# Nanobody variants against the acetolactate synthase 2 regulatory subunit

The target was the acetolactate synthase 2 regulatory subunit from Ectothiorhodospira.

Target sequence: MNPQFQLLARPADGSLERILRTVRSRGFEVRDMHVRLDDDGHRYHVRLKVAGSRDPAMLARQLEKLCDVEHLAALHTAGAADEPANAPRMAAG

Starting nanobody, numbered sequentially: EVKLVESGGGLVQPGGSLRLSCAASGGTSDVLSSGWYRQTPGKQRDLVADIFKDGATDYGDSVKGRFTISRDNTKNTVYLQMNSLKPEDTAVYYCARFSLTERGGRTVLEPYWGQGTQVTVSS

Backbone model:
């Protein structure tokens, strides 16, 4: 399972490092990370793909607890009815 | 209440082009980004392209240089121009929108997804 997240984070010292530390401490590996500081310099826009067999909703909650993380969206942790009805679903190993 | 409707998918030969559209309807107060993801059977959705509120774009490595994301804010529509298509581009393409919305007195970042449109690249 490779859960994906989009985060909005303050560009405080160590904010990205704290995000990465949280991912690792919860048993996930980072597969891909893209970080963009917006034009105003007010927020990091972080796209994060991770690997792990644990519940991605738990990781999402832990990331949201970070003081640097203002908002987070998870592809698999928004309400149960958010899955596309027409897509085949297959777990990745 | 946001509804996303994809169109423009279909069968195309290798080297060909398609233009996908994603029309949004319903109230969306603060759109952070819009984009396209794709999924093949047995795999998870992968980023194809994003366009952010400030106009910045991002692309998946395998489509960079071949695909172009754009938007028309007057039509509330996001487009994906897909050139130089390859068989490996065959997938269901989903429109995605990430918005800040009010729920229970809190602001939350919510993903919205379309139903998907099939793109098949085969001779």
């Amino acid at each position: 399972m490779n859960p994906q997240f989009q985060l909005l984070a303050r560009p405080a010292d160590g904010s990205l490092e704290r995000i990465l530390r949280t991912v690792r401490s919860r048993g996930f590996e980072v597969r891909d990370m893209h970080v963009r500081l917006d034009d105003d310099g007010h927020r990091y826009h972080v796209r994060l793909k991770v690997a792990g067999s644990r519940d991605p909703a738990m990781l999402a909650r832990q990331l949201e607890k970070l003081c640097d993380v203002e908002h987070l969206a998870a592809l698999h942790t928004a309400g149960a009815a958010d899955e596309p009805a027409n897509a085949p679903r297959m777990a990745a190993g | 209440e946001v509804k996303l409707v994809e169109s423009g998918g279909g069968l195309v030969q290798p080297g060909g082009s398609l233009r996908l559209s994603c029309a949004a309807s319903g109230g969306t107060s603060d759109v952070l980004s819009s984009g396209w993801y794709r999924q093949t059977p047995g795999k998870q959705r992968d980023l194809v392209a994003d366009i952010f509120k400030d106009g910045a774009t991002d692309y998946g490595d395998s489509v960079k240089g071949r695909f172009t994301i754009s938007r028309d804010n007057t039509k509330n529509t996001v487009y994906l121009q897909m050139n130089s298509l390859k068989p490996e581009d065959t997938a269901v393409y989903y429109c995605a929108r990430f918005s800040l919305t009010e729920r229970g007195g809190r602001t939350v970042l919510e993903p919205y997804w379309g139903q998907g449109t099939q793109v098949t690249v085969s001779s």

All structures and binding effects here are computed estimates, unconfirmed by experiment.

## Variant 1: D54A and L109M

This variant's predicted binding paralleled that of the starting design, which was retained. In CDR3, Met109 kept leucine's contacts with target His71, Leu72 and Ala73 and also reached Gln6, Leu7 and Leu8. In CDR2, Ala54 gave up a salt bridge to target Arg36 but removed a negative charge beside target Asp39. The pose shifted, and gains and losses may have cancelled.

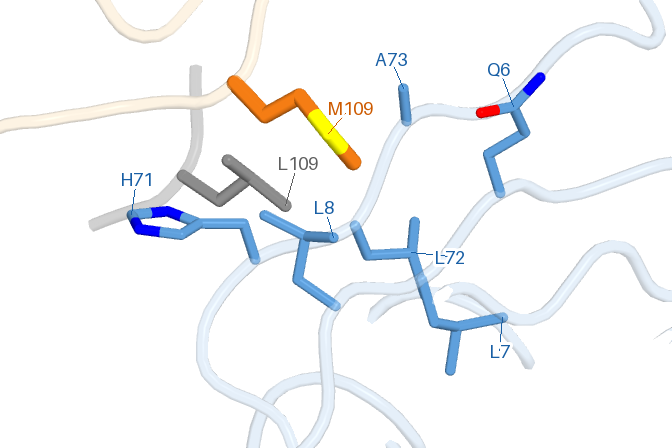
L109M, with the old side chain in gray, the new one in orange, and target residues including Gln6, Leu8 and His71 in blue. Here and below, any dashes link polar atoms that lie close in one sampled model; the text goes by what most predictions agree on, which may be fewer bonds.

## Variant 2: F52Y and F98L

With F52Y and F98L on the binder, predicted affinity increased, and both were carried forward. Tyr52 still lay against target Arg36 and His45, while adding a hydrogen bond to target Arg47. The smaller Leu98 kept target Gln6 and Leu75 but let go of Ala73 as the pose adjusted. Either mutation could have been responsible.

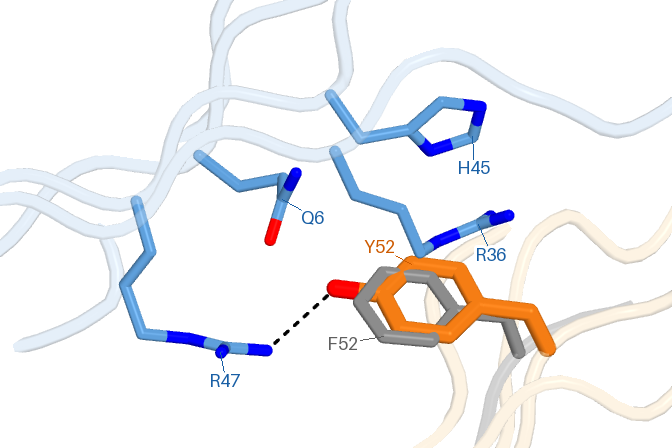
F52Y beside target Arg36, His45 and Arg47.

## Variant 3: L32P and P111F

L32P with P111F improved modelled binding and became the best design so far. Pro111 had rested on target Leu75 alone, whereas Phe111 spread across Gln6, Ala73, Ala74 and Leu75. In the shifted pose, binder Tyr37 also hydrogen-bonded to target Gln6. Covering these strand residues with a broad ring plausibly outweighed the loss in CDR1, where Pro32 only grazed leucine's former partners, target Leu8 and His45.

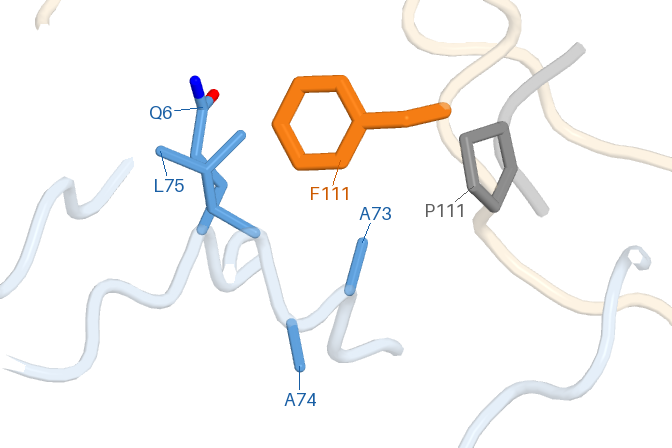
P111F with target Gln6, Ala73, Ala74 and Leu75.

## Variant 4: K53R and F111P

The K53R and F111P variant was expected to bind worse than the best design so far and was dropped. Neither lysine nor arginine at binder position 53 held a lasting contact. Restoring Pro111 shrank that position's footprint to target Leu75 and moved the pose, making the missing ring the likelier cause.

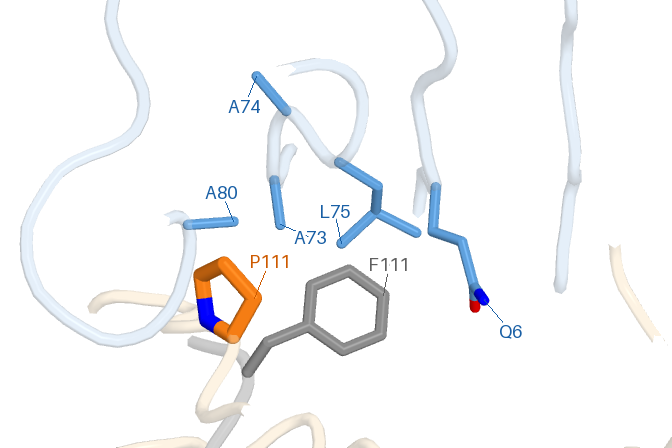
F111P near target Gln6, Ala73, Ala74 and Leu75.

## Variant 5: V108W and L109K

V108W and L109K yielded a binder predicted to grip far less firmly, and neither was kept. Val108 had touched target Ala91, and Leu109 had nestled among target Leu8, His71, Leu72 and Ala73. The variant could not be placed reliably, so its contacts were unknown. Burying lysine's charge in that largely nonpolar patch would be costly, though tryptophan's bulk may also have interfered.

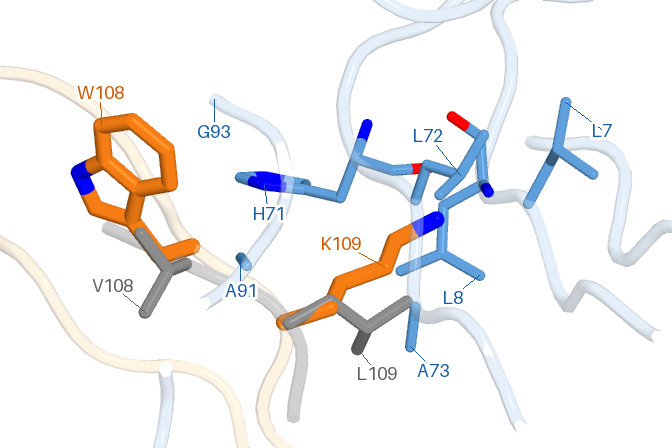
L109K and V108W laid onto the earlier design's pose, with target Leu8, His71, Leu72, Ala73 and Ala91.

## Variant 6: R103H and E110R

This variant's computed binding was on a par with the best design so far, which stayed. His103 lost arginine's faint contacts with target Pro88 and Met90. Arg110 traded glutamate's hydrogen bond to the backbone of target Arg89 for a light touch on Ala73. These links to the target's C-terminal stretch apparently mattered little.

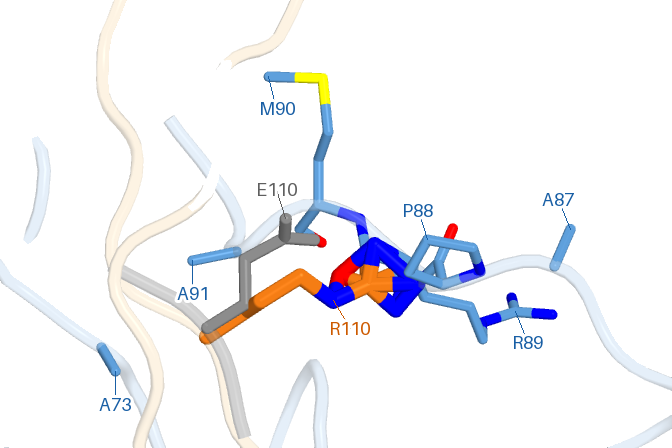
E110R with target Ala73, Pro88, Arg89 and Met90.

## Variant 7: Y52E and R103Y

With Y52E and R103Y, predicted affinity decreased, so both were discarded. Glu52 formed a salt bridge with target Arg36 but lost tyrosine's contact with His45, and the pose changed. Tyr103 found no stable partner. Since Arg103 had been only marginally engaged, this suggested that a ring at 52 was worth more than a complementary charge.

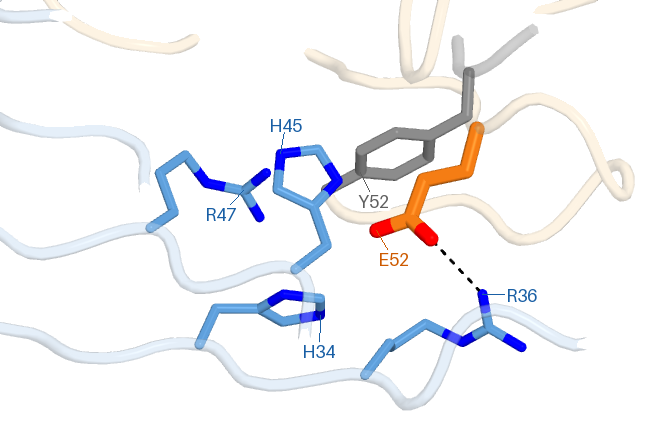
Y52E among target His34, Arg36, His45 and Arg47.

## Variant 8: S34T and T101V

S34T with T101V did not move predicted binding and was not carried forward. Neither binder position engaged the target consistently, before or after. Binder Asp50 and Tyr52 gained polar links to target Arg47, without evident benefit.

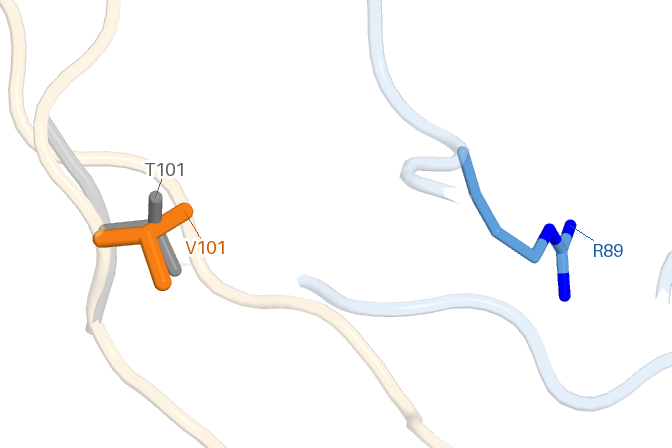
T101V with target Arg89.

## Variant 9: S33H and E110V

The S33H and E110V variant bound worse in the prediction and was set aside. Ser33 had brushed target Gln6, and the larger His33 only skimmed Gln6 and His45. Val110 exchanged the hydrogen bond to target Arg89 for contact with Pro84. The pose shifted, but these contacts did not clearly explain the decline.

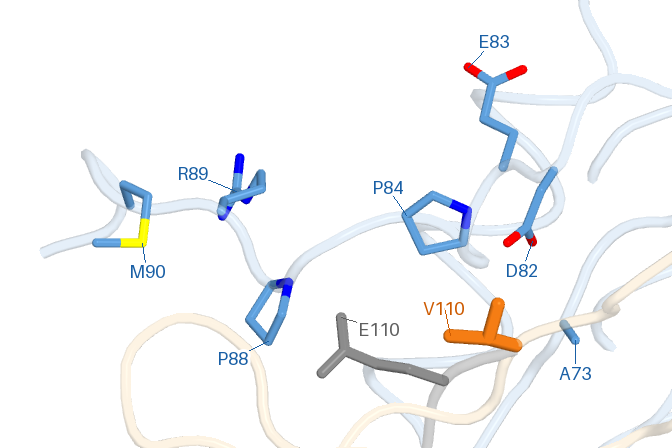
E110V with target Ala73, Pro84 and Arg89.

## Variant 10: D54W and E110Y

D54W and E110Y yielded a binder expected to grip about as firmly as the best design so far, which was retained. Trp54 replaced the salt bridge to target Arg36 with packing across Arg36, Asp38, Asp39 and His45, while binder Asp58 picked up an Arg36 bridge, perhaps compensating. Tyr110 lost the hydrogen bond to target Arg89.

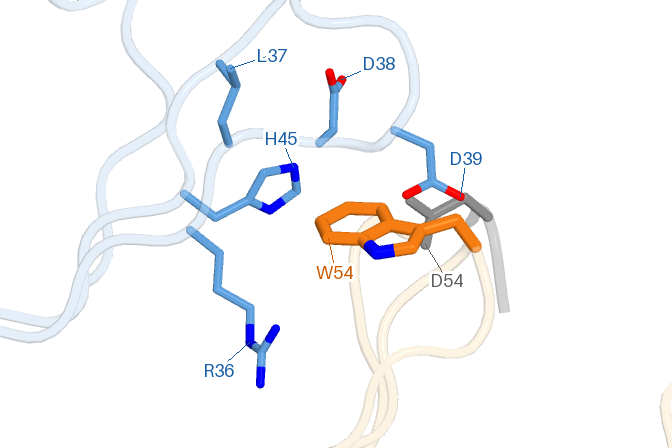
D54W beside target Arg36, Asp38, Asp39 and His45.

## Variant 11: D54H and V108F

This variant's modelled binding paralleled the best design so far, and neither mutation was adopted. His54 hydrogen-bonded to target Asp38, and binder Asp58 again took over the salt bridge to target Arg36. Phe108 lost valine's contact with target Ala91. That an aromatic residue was tolerated here pointed toward Lys109 as the problem in variant 5.

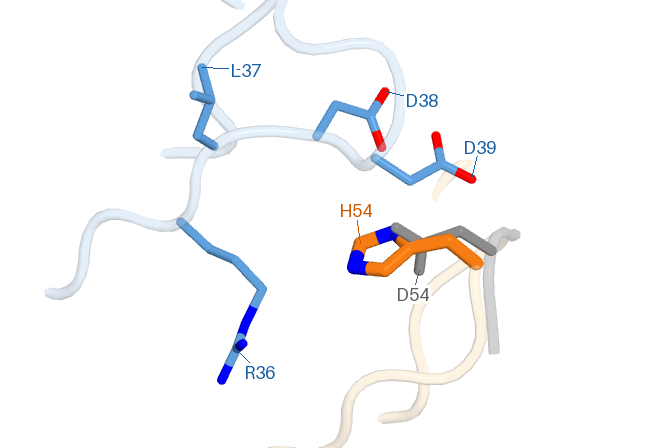
D54H beside target Arg36, Asp38 and Asp39.

## Variant 12: P32V and Y112F

With P32V and Y112F, computed affinity increased, and this became the best design so far. Val32 settled against target Leu8, which proline had hardly reached. Phe112 lost tyrosine's slight contact with target Asn86. Binder Tyr37, Asp50 and Tyr52 also gained polar links to target Arg47. Better nonpolar packing was a plausible reason, although an indirect effect of Phe112 could not be excluded.

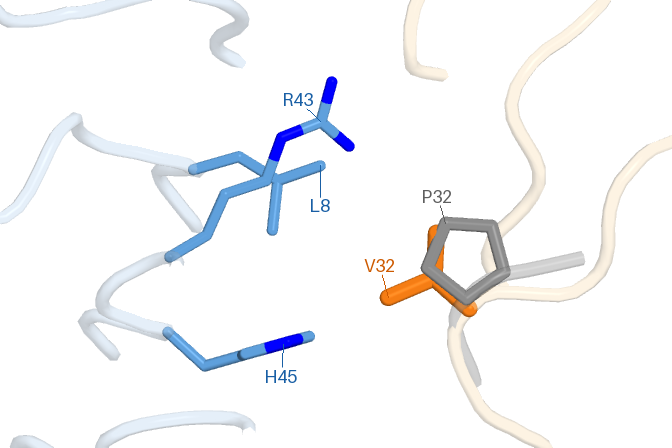
P32V with target Leu8, Arg43 and His45.

## Variant 13: Y52F and L98P

Y52F with L98P severely impaired predicted binding and was rejected. Phe52 kept its packing but lost the hydrogen bond to target Arg47, and Pro98 largely withdrew from target Gln6. Binder Asp46 also lost its salt bridge to target Lys49. Proline restricts the backbone and lacks an amide hydrogen, so it may have distorted the base of CDR3, but its effect was not isolated.

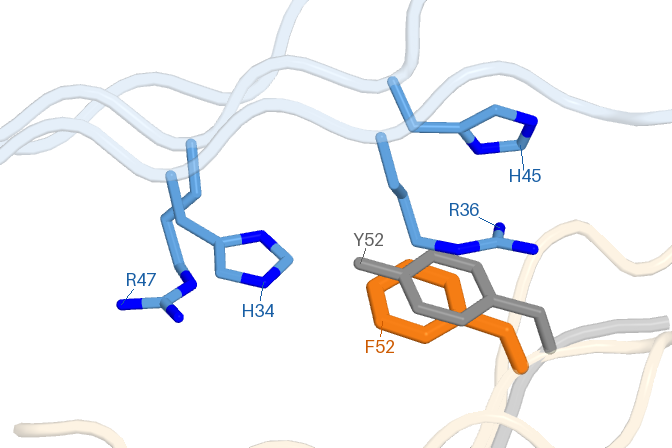
Y52F among target His34, Arg36, His45 and Arg47.

## Variant 14: K53S and F111V

The K53S and F111V variant was expected to bind worse and was not kept. Binder position 53 again made no consistent contact. Val111 reached only Leu75 of phenylalanine's target partners, the pose moved, and binder Tyr37 lost its hydrogen bonds to target Gln6 and Arg47. Being nonpolar was apparently not enough at 111 without the ring's reach.

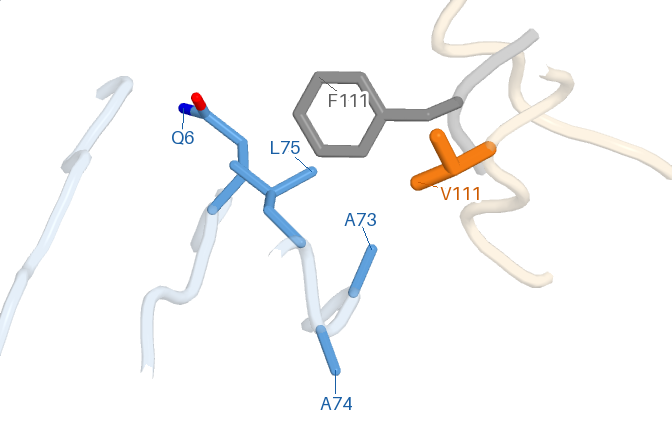
F111V with target Gln6, Ala73, Ala74 and Leu75.

## Variant 15: D50S and T107V

D50S and T107V gave a binder predicted to hold on about as firmly, leaving the best design so far unchanged. Val107 stayed against target His71 and added a backbone hydrogen bond. Ser50 lost the salt bridge to target Arg47, and binder Tyr37 and Tyr52 lost their bonds to it too. Either those links were dispensable or Val107 offset them.

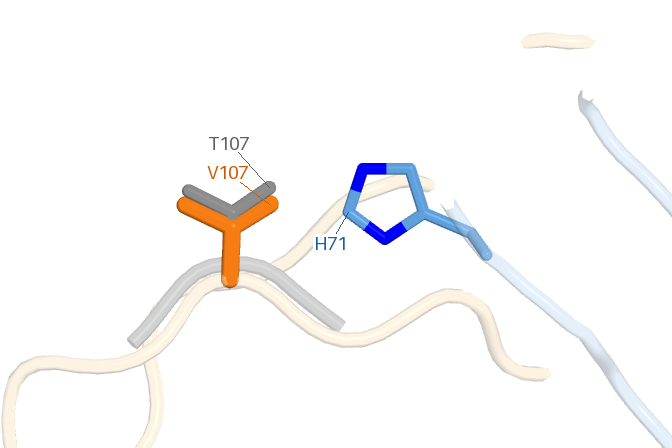
T107V next to target His71.

## Variant 16: D50E and D54L

In predicted binding, this variant underperformed the best design so far and was dropped. The longer Glu50 kept the bridge to target Arg47 and reached Gln6, while binder Tyr37 lost its Arg47 bond. Leu54 swapped the bridge to target Arg36 for contact with Asp39. Other replacements of Asp54 had been tolerated, so the lost bridge alone was an unconvincing explanation.

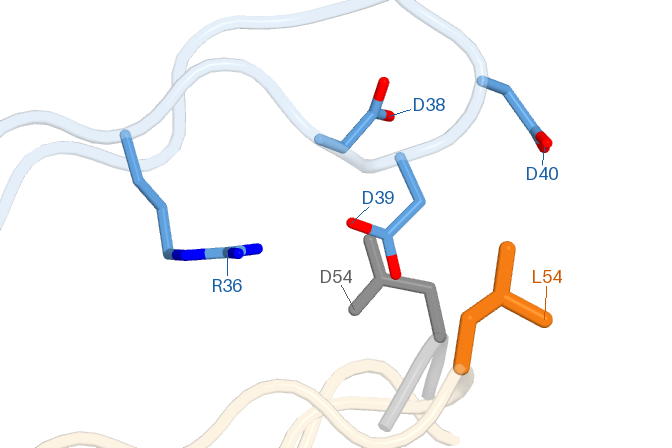
D54L near target Arg36, Asp38, Asp39 and Asp40.

## Variant 17: V31T and F111P

With V31T and F111P, modelled affinity fell, and neither was kept. Binder position 31 had no stable contact either way. Pro111 again retained only target Leu75, while binder Tyr37, Leu100 and Trp113 lost links to target Gln6, Leu8 and Leu75, respectively. The ring seemed to support the surrounding interface as well.

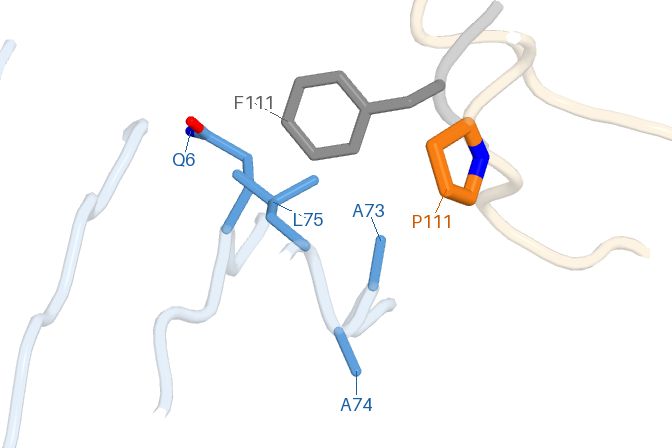
F111P beside target Gln6, Ala73, Ala74 and Leu75.

## The overall best design

Variant 12 came out on top, with predicted binding far better than the start. It carried L32V, F52Y, F98L, P111F and Y112F.

Final sequence: EVKLVESGGGLVQPGGSLRLSCAASGGTSDVVSSGWYRQTPGKQRDLVADIYKDGATDYGDSVKGRFTISRDNTKNTVYLQMNSLKPEDTAVYYCARLSLTERGGRTVLEFFWGQGTQVTVSS

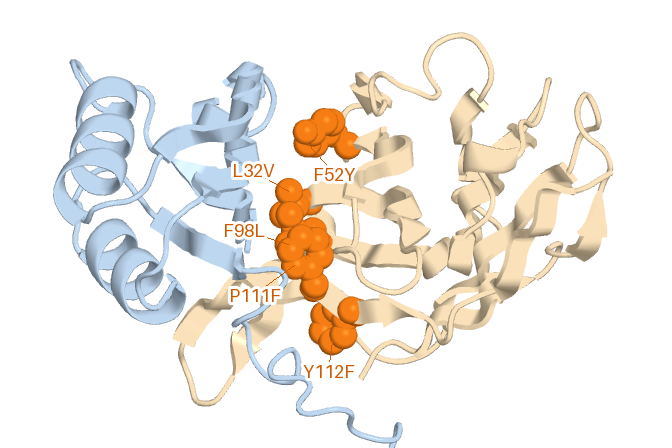
The final complex, with the target in pale blue, the binder in pale orange and side chains that differ from the start as orange spheres.

## What this target wants from a binder

The predictions favored nonpolar coverage of the target's strands, though paired mutations made each assignment an inference. The best-supported choice was phenylalanine at binder position 111, spanning target Gln6 and Ala73 through Leu75. Alongside it, they favored leucine or methionine at 109 by target His71, valine at 32 on target Leu8, leucine at 98 on target Gln6, and tyrosine at 52 against target Arg36 and His45.

Binder aspartates at 46, 50, 54 and 58 complemented target Lys49, Arg47 and Arg36, although some replacements at 50 and 54 were tolerated. The predictions argued against small side chains at 111, glutamate at 52 and, most sharply, the pairs that put lysine at 109 or proline at 98.